# Mutations in a minibinder against a VapC family toxin

The target is a type II toxin-antitoxin system VapC family toxin from Acetobacteraceae.

Target sequence: MTPVVPDASVALAWYVEEPESTRAAQLQSGSVPLMAPTFLQVEVANAMAMHMRRRRPIPLDYPEAALRELRSGGIAWTPDSLLIDSAAAIARRHLHPVHDCLYLALARREEAMLATFDRRLAALAEALAIPLWSPDDVQETP

Starting binder sequence: QRRRLRAAFSDFLRRAFRLYDASDEEIEKELEELREILEREGISFDDFVDFVRQRPLPRFLARFLRIFEELRRRRRRR

Modelled complex:
């Protein structure tokens, strides 16, 4: 079964309510193998820290719980050091942030699909012939 | 099955985050909703509560787990 590389937009939707959370849950609950650069953990942690800056009551230990689940959730982690040269080349050629290109580098290296809700990253994946994961039976009923 | 329990736990965490300062009654209603979803998907409620308890329990989840266990106790008492 072809593995899938989730980016931060997908992983965040597992732990913070987003419009895409139902679609993200389909990937999480399915049987498709998941893999990611270890940098995904940094990105989710950063997104949670930015969320915590907003004025509203937030449990102080929630980000720690979410990150623990992400780390132990069965994702095959690839060290960023194995991806950085390829990611930097992509970033330089396409004027895209290098941290996003880690996901593309991994997907290409492992012949995996990319899962993302970020339109710019999805467009770049298509330009690089990296297949995009999508739920087959997504219902769009309001 | 393990992946589905993890996805259900992510849903539980999202509900807990959203309902952080909600009343016990509101939390109970949402957790009953989650219980119904679990049963529709063939996931044992007892298995899920045990799955939650196997983890280090953040303080914000203690209230939610207490309400979960009360729901489980009611079903057993009949």
């Amino acid at each position: 079964m072809t593995p899938v590389v989730p980016d931060a937009s997908v992983a965040l939707a597992w732990y913070v309510e987003e419009p895409e959370s139902t679609r993200a849950a389909q990937l999480q609950s399915g049987s498709v193998p998941l893999m990611a650069p270890t940098f995904l953990q940094v990105e989710v942690a950063n997104a949670m820290a930015m969320h915590m800056r907003r004025r509203r009551p937030i449990p102080l230990d929630y980000p720690e719980a979410a990150l623990r689940e992400l780390r132990s959730g069965g994702i095959a982690w690839t060290p960023d050091s194995l991806l950085i040269d390829s990611a930097a080349a992509i970033a330089r050629r396409h004027l895209h942030p290098v941290h996003d290109c880690l996901y593309l580098a991994l997907a290409r290296r492992e012949e995996a699909m990319l899962a993302t809700f970020d339109r710019r990253l999805a467009a770049l994946a298509e330009a690089l012939a990296i297949p995009l994961w999508s739920p087959d039976d997504v219902q769009e009923t309001p | 099955q393990r992946r589905r329990l993890r996805a259900a736990f992510s849903d539980f965490l999202r509900r807990a985050f959203r309902l952080y300062d909600a009343s016990d009654e509101e939390i109970e209603k949402e957790l009953e909703e989650l219980r119904e979803i679990l049963e529709r998907e063939g996931i044992s409620f007892d298995d899920f509560v045990d799955f939650v308890r196997q983890r280090p329990l953040p303080r914000f989840l203690a209230r939610f787990l207490r309400i979960f266990e009360e729901l489980r106790r009611r079903r057993r008492r009949r």

The structures and changes in binding described here are all computed predictions, not measurements.

1. R14->H + F17->I is predicted to bind worse than the parent, meaning the best design so far, here the starting sequence. In the parent, binder R14 hydrogen-bonds to the backbone of target W14 and forms a salt bridge with target E17, while binder F17 rests against target I58 and Y62. The variant cannot be placed reliably on the target. Histidine probably lacks the reach and charge to replace arginine, although isoleucine may share the blame.

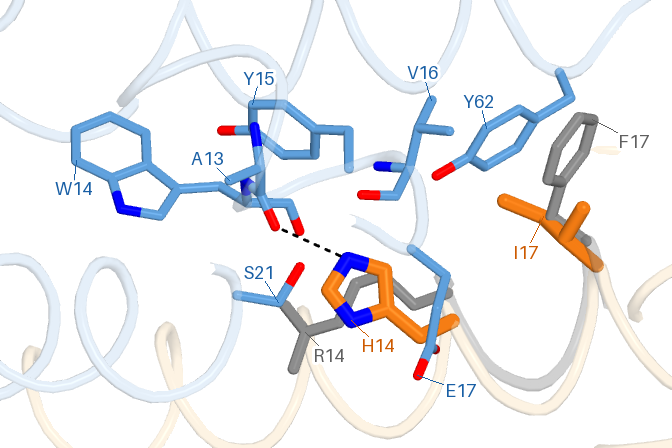
R14->H + F17->I near target W14, Y15, E17 and Y62, with old side chains in gray, new ones in orange and target residues in blue. Each close-up shows one of several predicted models, with close polar atoms joined by dashes; the description keeps to bonds found in a majority of the models.

2. F9->I scores below the parent. Both side chains touch target E69 from the binder's first helix, and the small contact shifts elsewhere offer no clear explanation. A flat ring may cover the glutamate's carbon chain better than a shorter, beta-branched residue does.

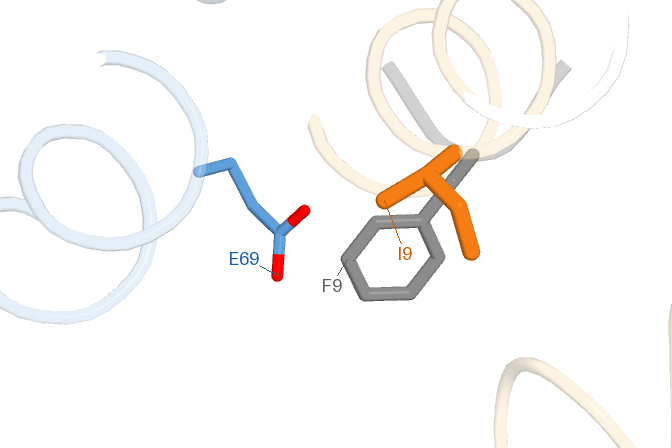
F9->I beside target E69.

3. R3->L + F17->V leaves predicted binding about the same, and the parent stays. Binder R3 hydrogen-bonds to the backbone of target L27, Q28, G30 and V32, where a helix runs into a loop. Leucine cannot make these bonds and only leans on target S31. Valine keeps the contacts of binder F17 with target I58 and Y62. The arginine network thus looks dispensable here, unless the valine offsets its loss.

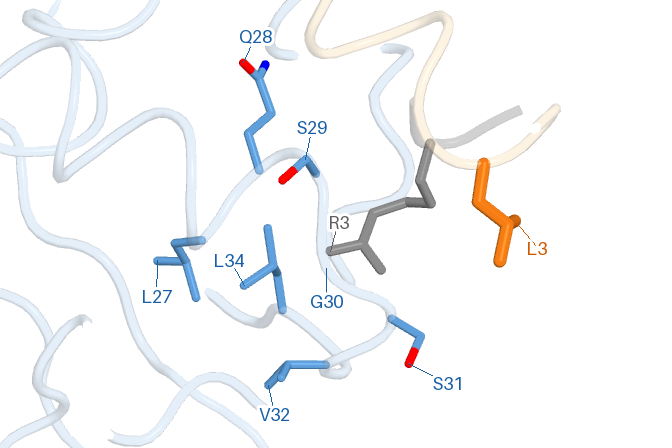
R3->L near target L27, Q28, G30, S31 and V32.

4. L13->V + R14->K + F17->Y + P58->A gives a far poorer predicted binder. In the parent, binder L13 lies against target Y15 and Y62, and binder P58 against target D61; the variant has no dependable bound model. Lysine keeps the charge of binder R14 but lacks its branched hydrogen-bonding group, and valine has less reach than leucine. Either could matter, but the mutations cannot be separated.

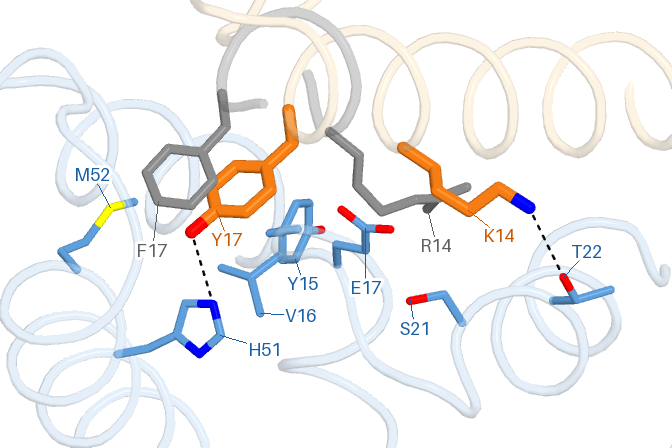
F17->Y + R14->K near target Y15, E17, S21 and M52.

5. With P56->D, the design scores about level with the parent and is not kept. The proline, in a binder loop, sits against target R68. Aspartate replaces that contact with a hydrogen bond from its backbone, and no salt bridge appears despite the opposite charges. One modest interaction seems to be traded for another.

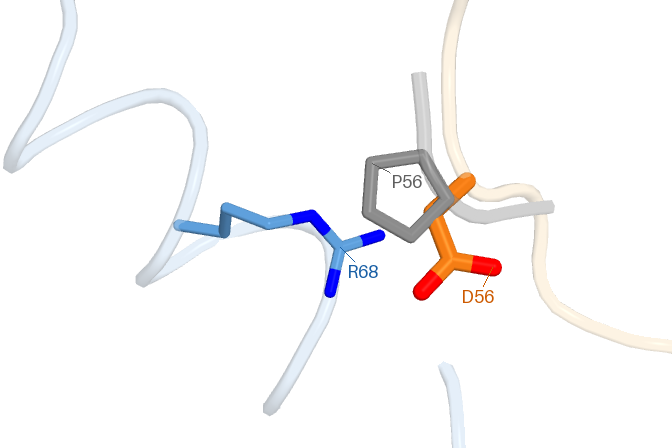
P56->D beside target R68.

6. R4->K + F17->Y + I37->K + E41->F is predicted to bind better and becomes the parent. Binder Y17 retains target I58 and Y62 and also reaches target M52. On the binder's second helix, two previously unengaged positions now meet the target's C-terminal tail: K37 hydrogen-bonds to the backbone of target P142, and F41 lies along target E140, T141 and P142. Replacing a glutamate with a ring plausibly adds packing and removes repulsion near this acidic tail. Binder position 4 only grazes the target before and after. No single mutation can be given the credit.

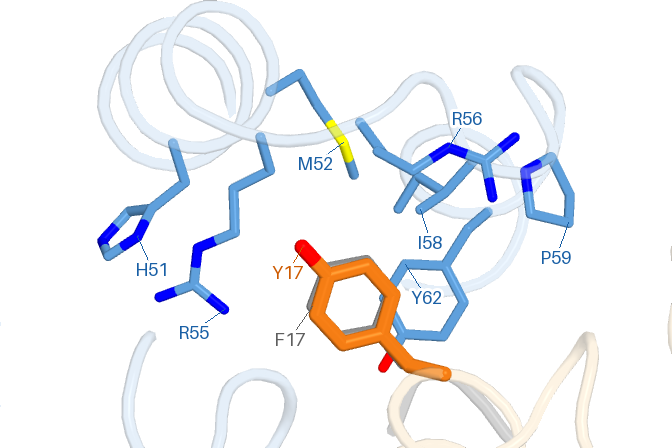
F17->Y among target M52, I58, P59 and Y62.

7. The modelled interface deteriorates sharply with L13->V + Y17->Q. Binder L13 and Y17, one helical turn apart, both touch target Y62 in the parent, and Y17 also covers target M52 and I58. No trustworthy placement emerges for the variant. Shortening one side chain and making its neighbour a polar amide probably leaves this hydrophobic patch poorly covered.

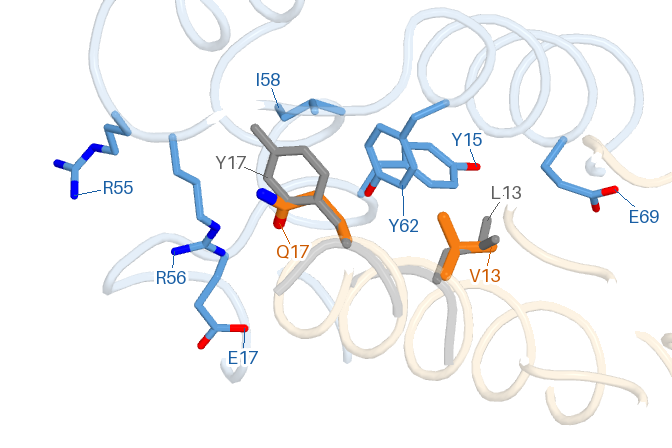
L13->V + Y17->Q near target Y15, I58 and Y62.

8. L13->T + Y20->W + P56->D + F60->V is a poorer predicted binder. Binder T13 still touches target Y62, W20 keeps the tyrosine's contacts with target P57, I58 and P59, and D56 keeps a backbone hydrogen bond to target R68 without the proline's packing. Binder V60 holds target P59 but loses Y62, and binder S10 parts from target Y15. Thinner packing around the target's tyrosines is a likely cause, since P56->D alone is neutral in variant 5.

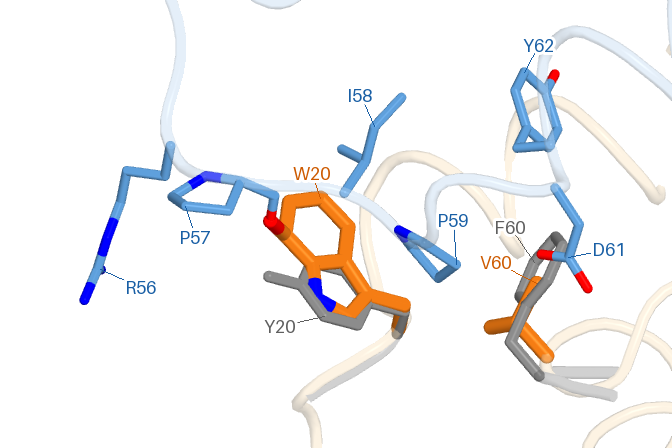
Y20->W + F60->V around target P57, I58, P59 and Y62.

9. R3->E + L13->R scores far below the parent, and its position on the target is uncertain. Glutamate cannot donate the hydrogen bonds that binder R3 gives to the target backbone, and unlike leucine it would bring a negative charge toward the carbonyl oxygens. Arginine at binder position 13 puts a charge where leucine meets target Y62. Both are plausible mismatches.

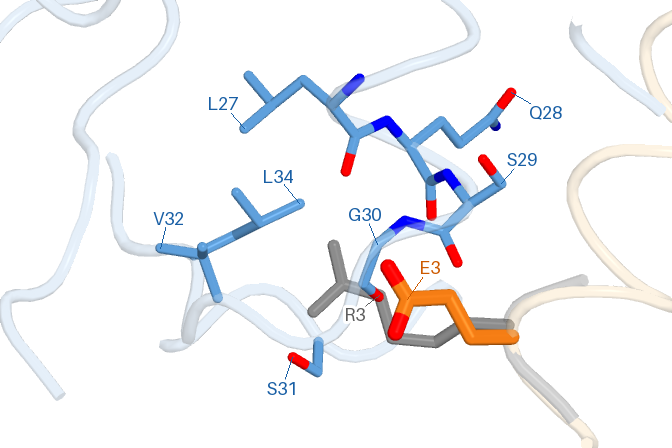
R3->E near target L27, Q28, G30 and V32, with the variant laid onto the parent's pose.

10. R40->V makes no appreciable difference to predicted binding, so R40 stays. Neither side chain at this position on the binder's second helix makes lasting contact with the target, which fits the outcome.

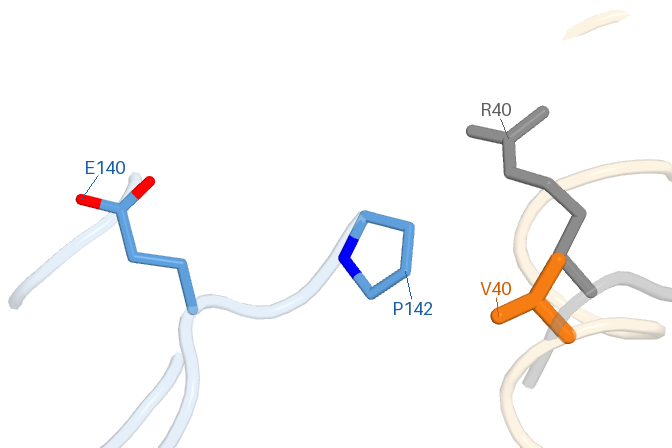
R40->V with target E140 and P142.

11. With K4->Y + F9->V, the design is predicted to bind worse. Binder position 4 still only brushes target S29, and V9 touches target E69 as the phenylalanine does. Elsewhere, binder L13 gains contact with target E69, while binder R3 loses its hydrogen bond to target L27. The resemblance to variant 2 suggests that a beta-branched residue is a poor substitute for F9, although Y4 may contribute.

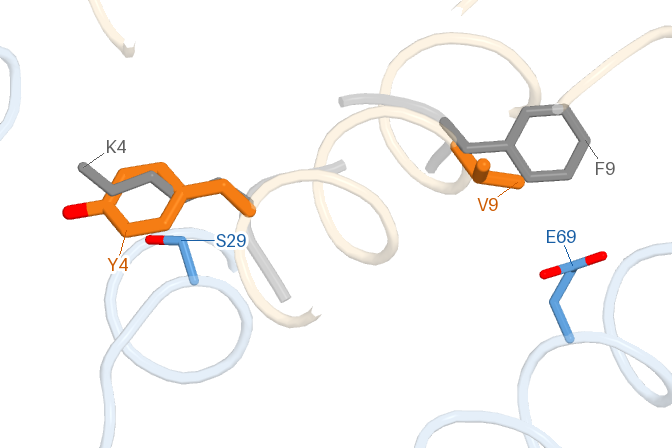
K4->Y + F9->V beside target S29 and E69.

12. A much poorer predicted binder results from R3->Q + F9->Y + K37->E + R55->Y. The complex is too uncertain for new contacts to be read. Tyrosine cannot reproduce the salt bridge from binder R55 to target E69, and glutamine has less reach than binder R3 toward the target backbone. Binder E37 would face the acidic tail with a like charge, and Y9 adds a hydroxyl near target E69. Several of these effects may add up.

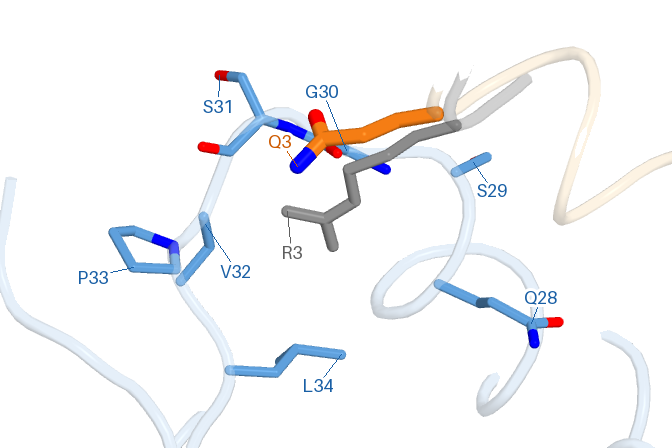
R3->Q near target Q28, S29, G30 and V32.

13. R3->P + Y20->F + F41->M + P58->S scores below the parent. Binder P3 touches only target S29, with none of the arginine's hydrogen bonds. Binder F20 loses the hydrogen bond to the backbone of target P57 and the contact with target I58, and binder M41 lets go of the tail. A new hydrogen bond from binder S58 to target D61 apparently does not make up for these scattered losses.

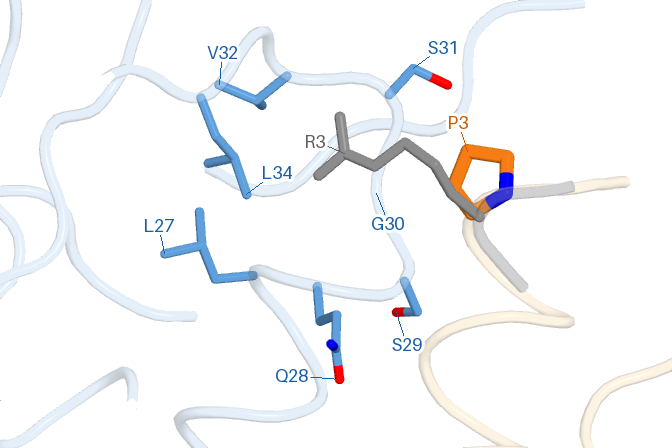
R3->P near target L27, Q28, S29, G30 and V32.

14. With Y17->G + K37->I + F41->E + P56->S, the modelled interface deteriorates. Glycine has no side chain to offer target M52, I58 and Y62, and tends to destabilize a helix. Binder positions 37 and 41 revert to their starting residues and lose the tail, while binder S56 keeps only the backbone hydrogen bond to target R68. The result supports a role for the positions changed in variant 6 without separating them.

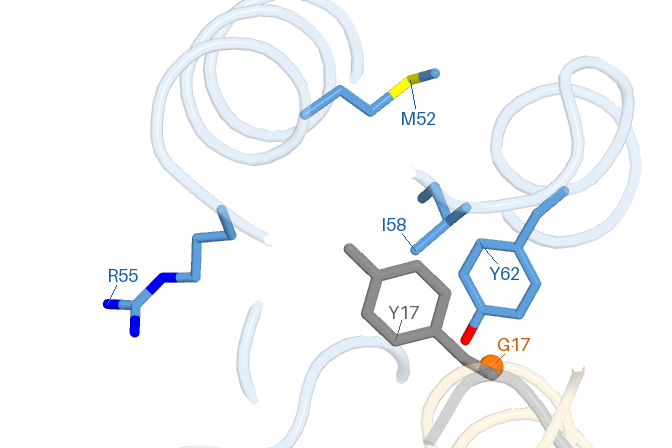
Y17->G facing target M52, I58 and Y62.

15. D11->R scores above the parent and is carried forward. The aspartate has no stable target contact, and the arginine only skims target P142. Binder Y17 gains target P59, while binder R14 and Y20 lose packing against target W14 and I58, respectively. These contacts do not explain the gain. Charge may, since a positive residue replaces a negative one near the target's acidic C-terminus.

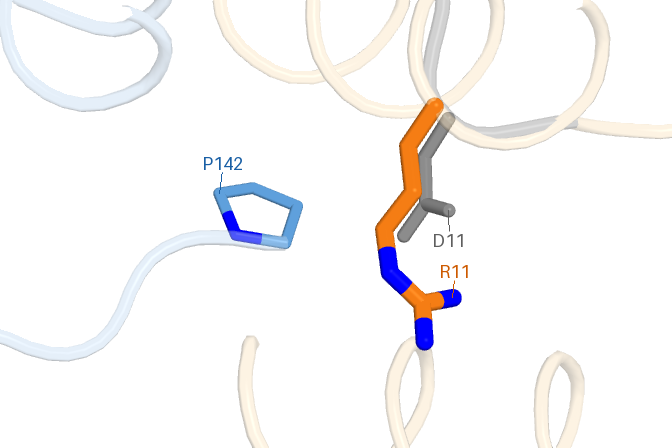
D11->R near target P142.

16. The modelled interface improves with A8->L + V49->L, and this variant becomes the parent. Binder A8 hardly reaches target P142, whereas leucine settles against it, a good nonpolar match for proline. Binder A7 also gains P142 as binder I43 loses it, and salt bridges appear from binder R15 to target E17 and from binder R40 to target E140. Binder position 49 stays off the target, so any effect there is presumably indirect. Better packing on the tail is a likely explanation, but neither mutation is tested alone.

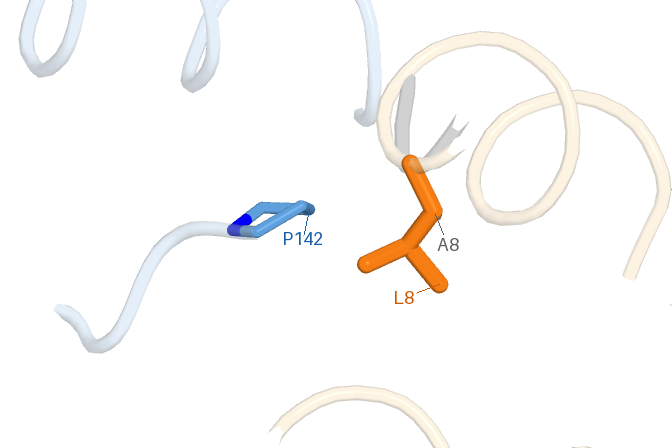
A8->L beside target P142.

17. R15->I is predicted to bind about as well as the parent, which is retained. Isoleucine gives up the salt bridge to target E17 and makes no persistent contact of its own. Among other shifts, binder R11 gains a hydrogen bond to the backbone of target P142, and binder F60 meets target D61. Either the salt bridge contributes little or these shifts compensate.

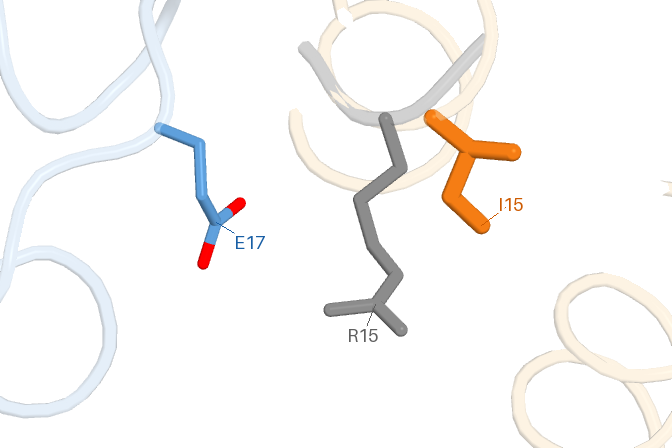
R15->I near target E17.

18. K4->F + A7->M + S10->Y + F60->Y is predicted to bind far worse, and no reliable complex is obtained. In the parent, binder A7 fits against target Q28, S29 and P142, and binder S10 touches target Y15 while hydrogen-bonding to Q28. Large side chains at these close-fitting positions probably push the first helix away. The hydroxyl added at binder position 60, near target P59 and Y62, and the peripheral F4 cannot be ruled out.

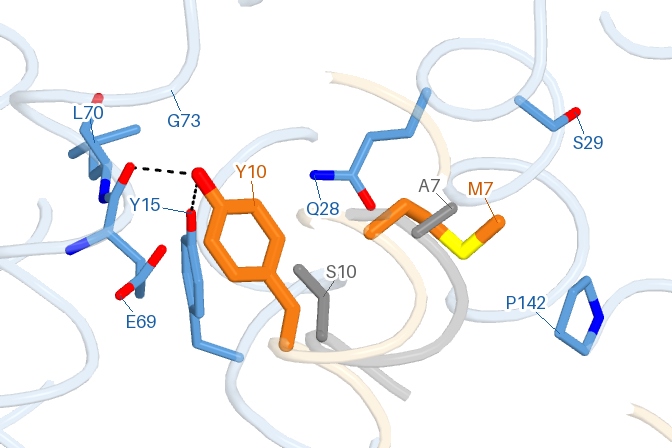
A7->M + S10->Y among target Y15, Q28, S29 and P142.

The best design overall is variant 16, which is predicted to bind far better than the start and has a confidently modelled interface. It carries R4->K + A8->L + D11->R + F17->Y + I37->K + E41->F + V49->L.

Final binder sequence: QRRKLRALFSRFLRRAYRLYDASDEEIEKELEELREKLERFGISFDDFLDFVRQRPLPRFLARFLRIFEELRRRRRRR

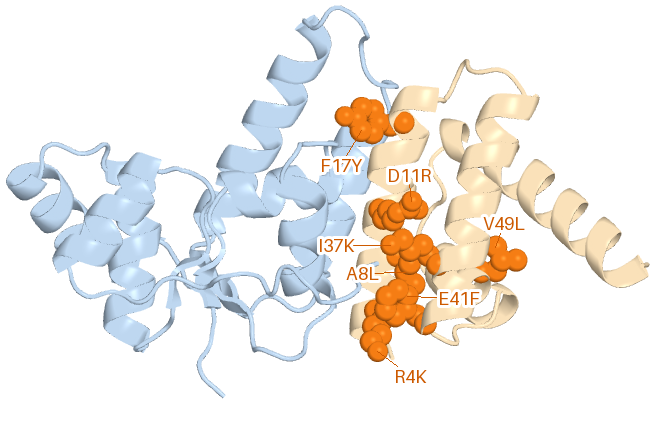
The whole final complex, with the target in pale blue, the binder in pale orange and the side chains that differ from the start as orange spheres.

Against this target, the predictions favor a binder whose first helix carries most of the interface. Binder L13 and Y17, supported by Y20 and F60, give hydrophobic cover to target I58, P59 and Y62, although valine also appears tolerated at position 17. Phenylalanine is preferred at binder position 9, beside target E69, which also pairs with binder R55. Small residues at binder positions 7 and 10 fit against target Q28, and arginine at 14 links the backbone of target W14 to target E17, though the evidence for these comes from combined mutations. Binder R3 suits the target backbone from L27 to V32 but is not indispensable.

The predicted gains gather around the target's C-terminal tail, with nonpolar side chains at binder positions 8 and 41 and positive ones at 11 and 37. Of these, only R11 is shown to help on its own. Binder positions 15, 40 and 56 each tolerate the single substitution tried. The predictions argue against acidic residues facing the tail, beta-branched residues at 9, shorter or charged residues at 13, replacement of R14, and bulk at 7 and 10.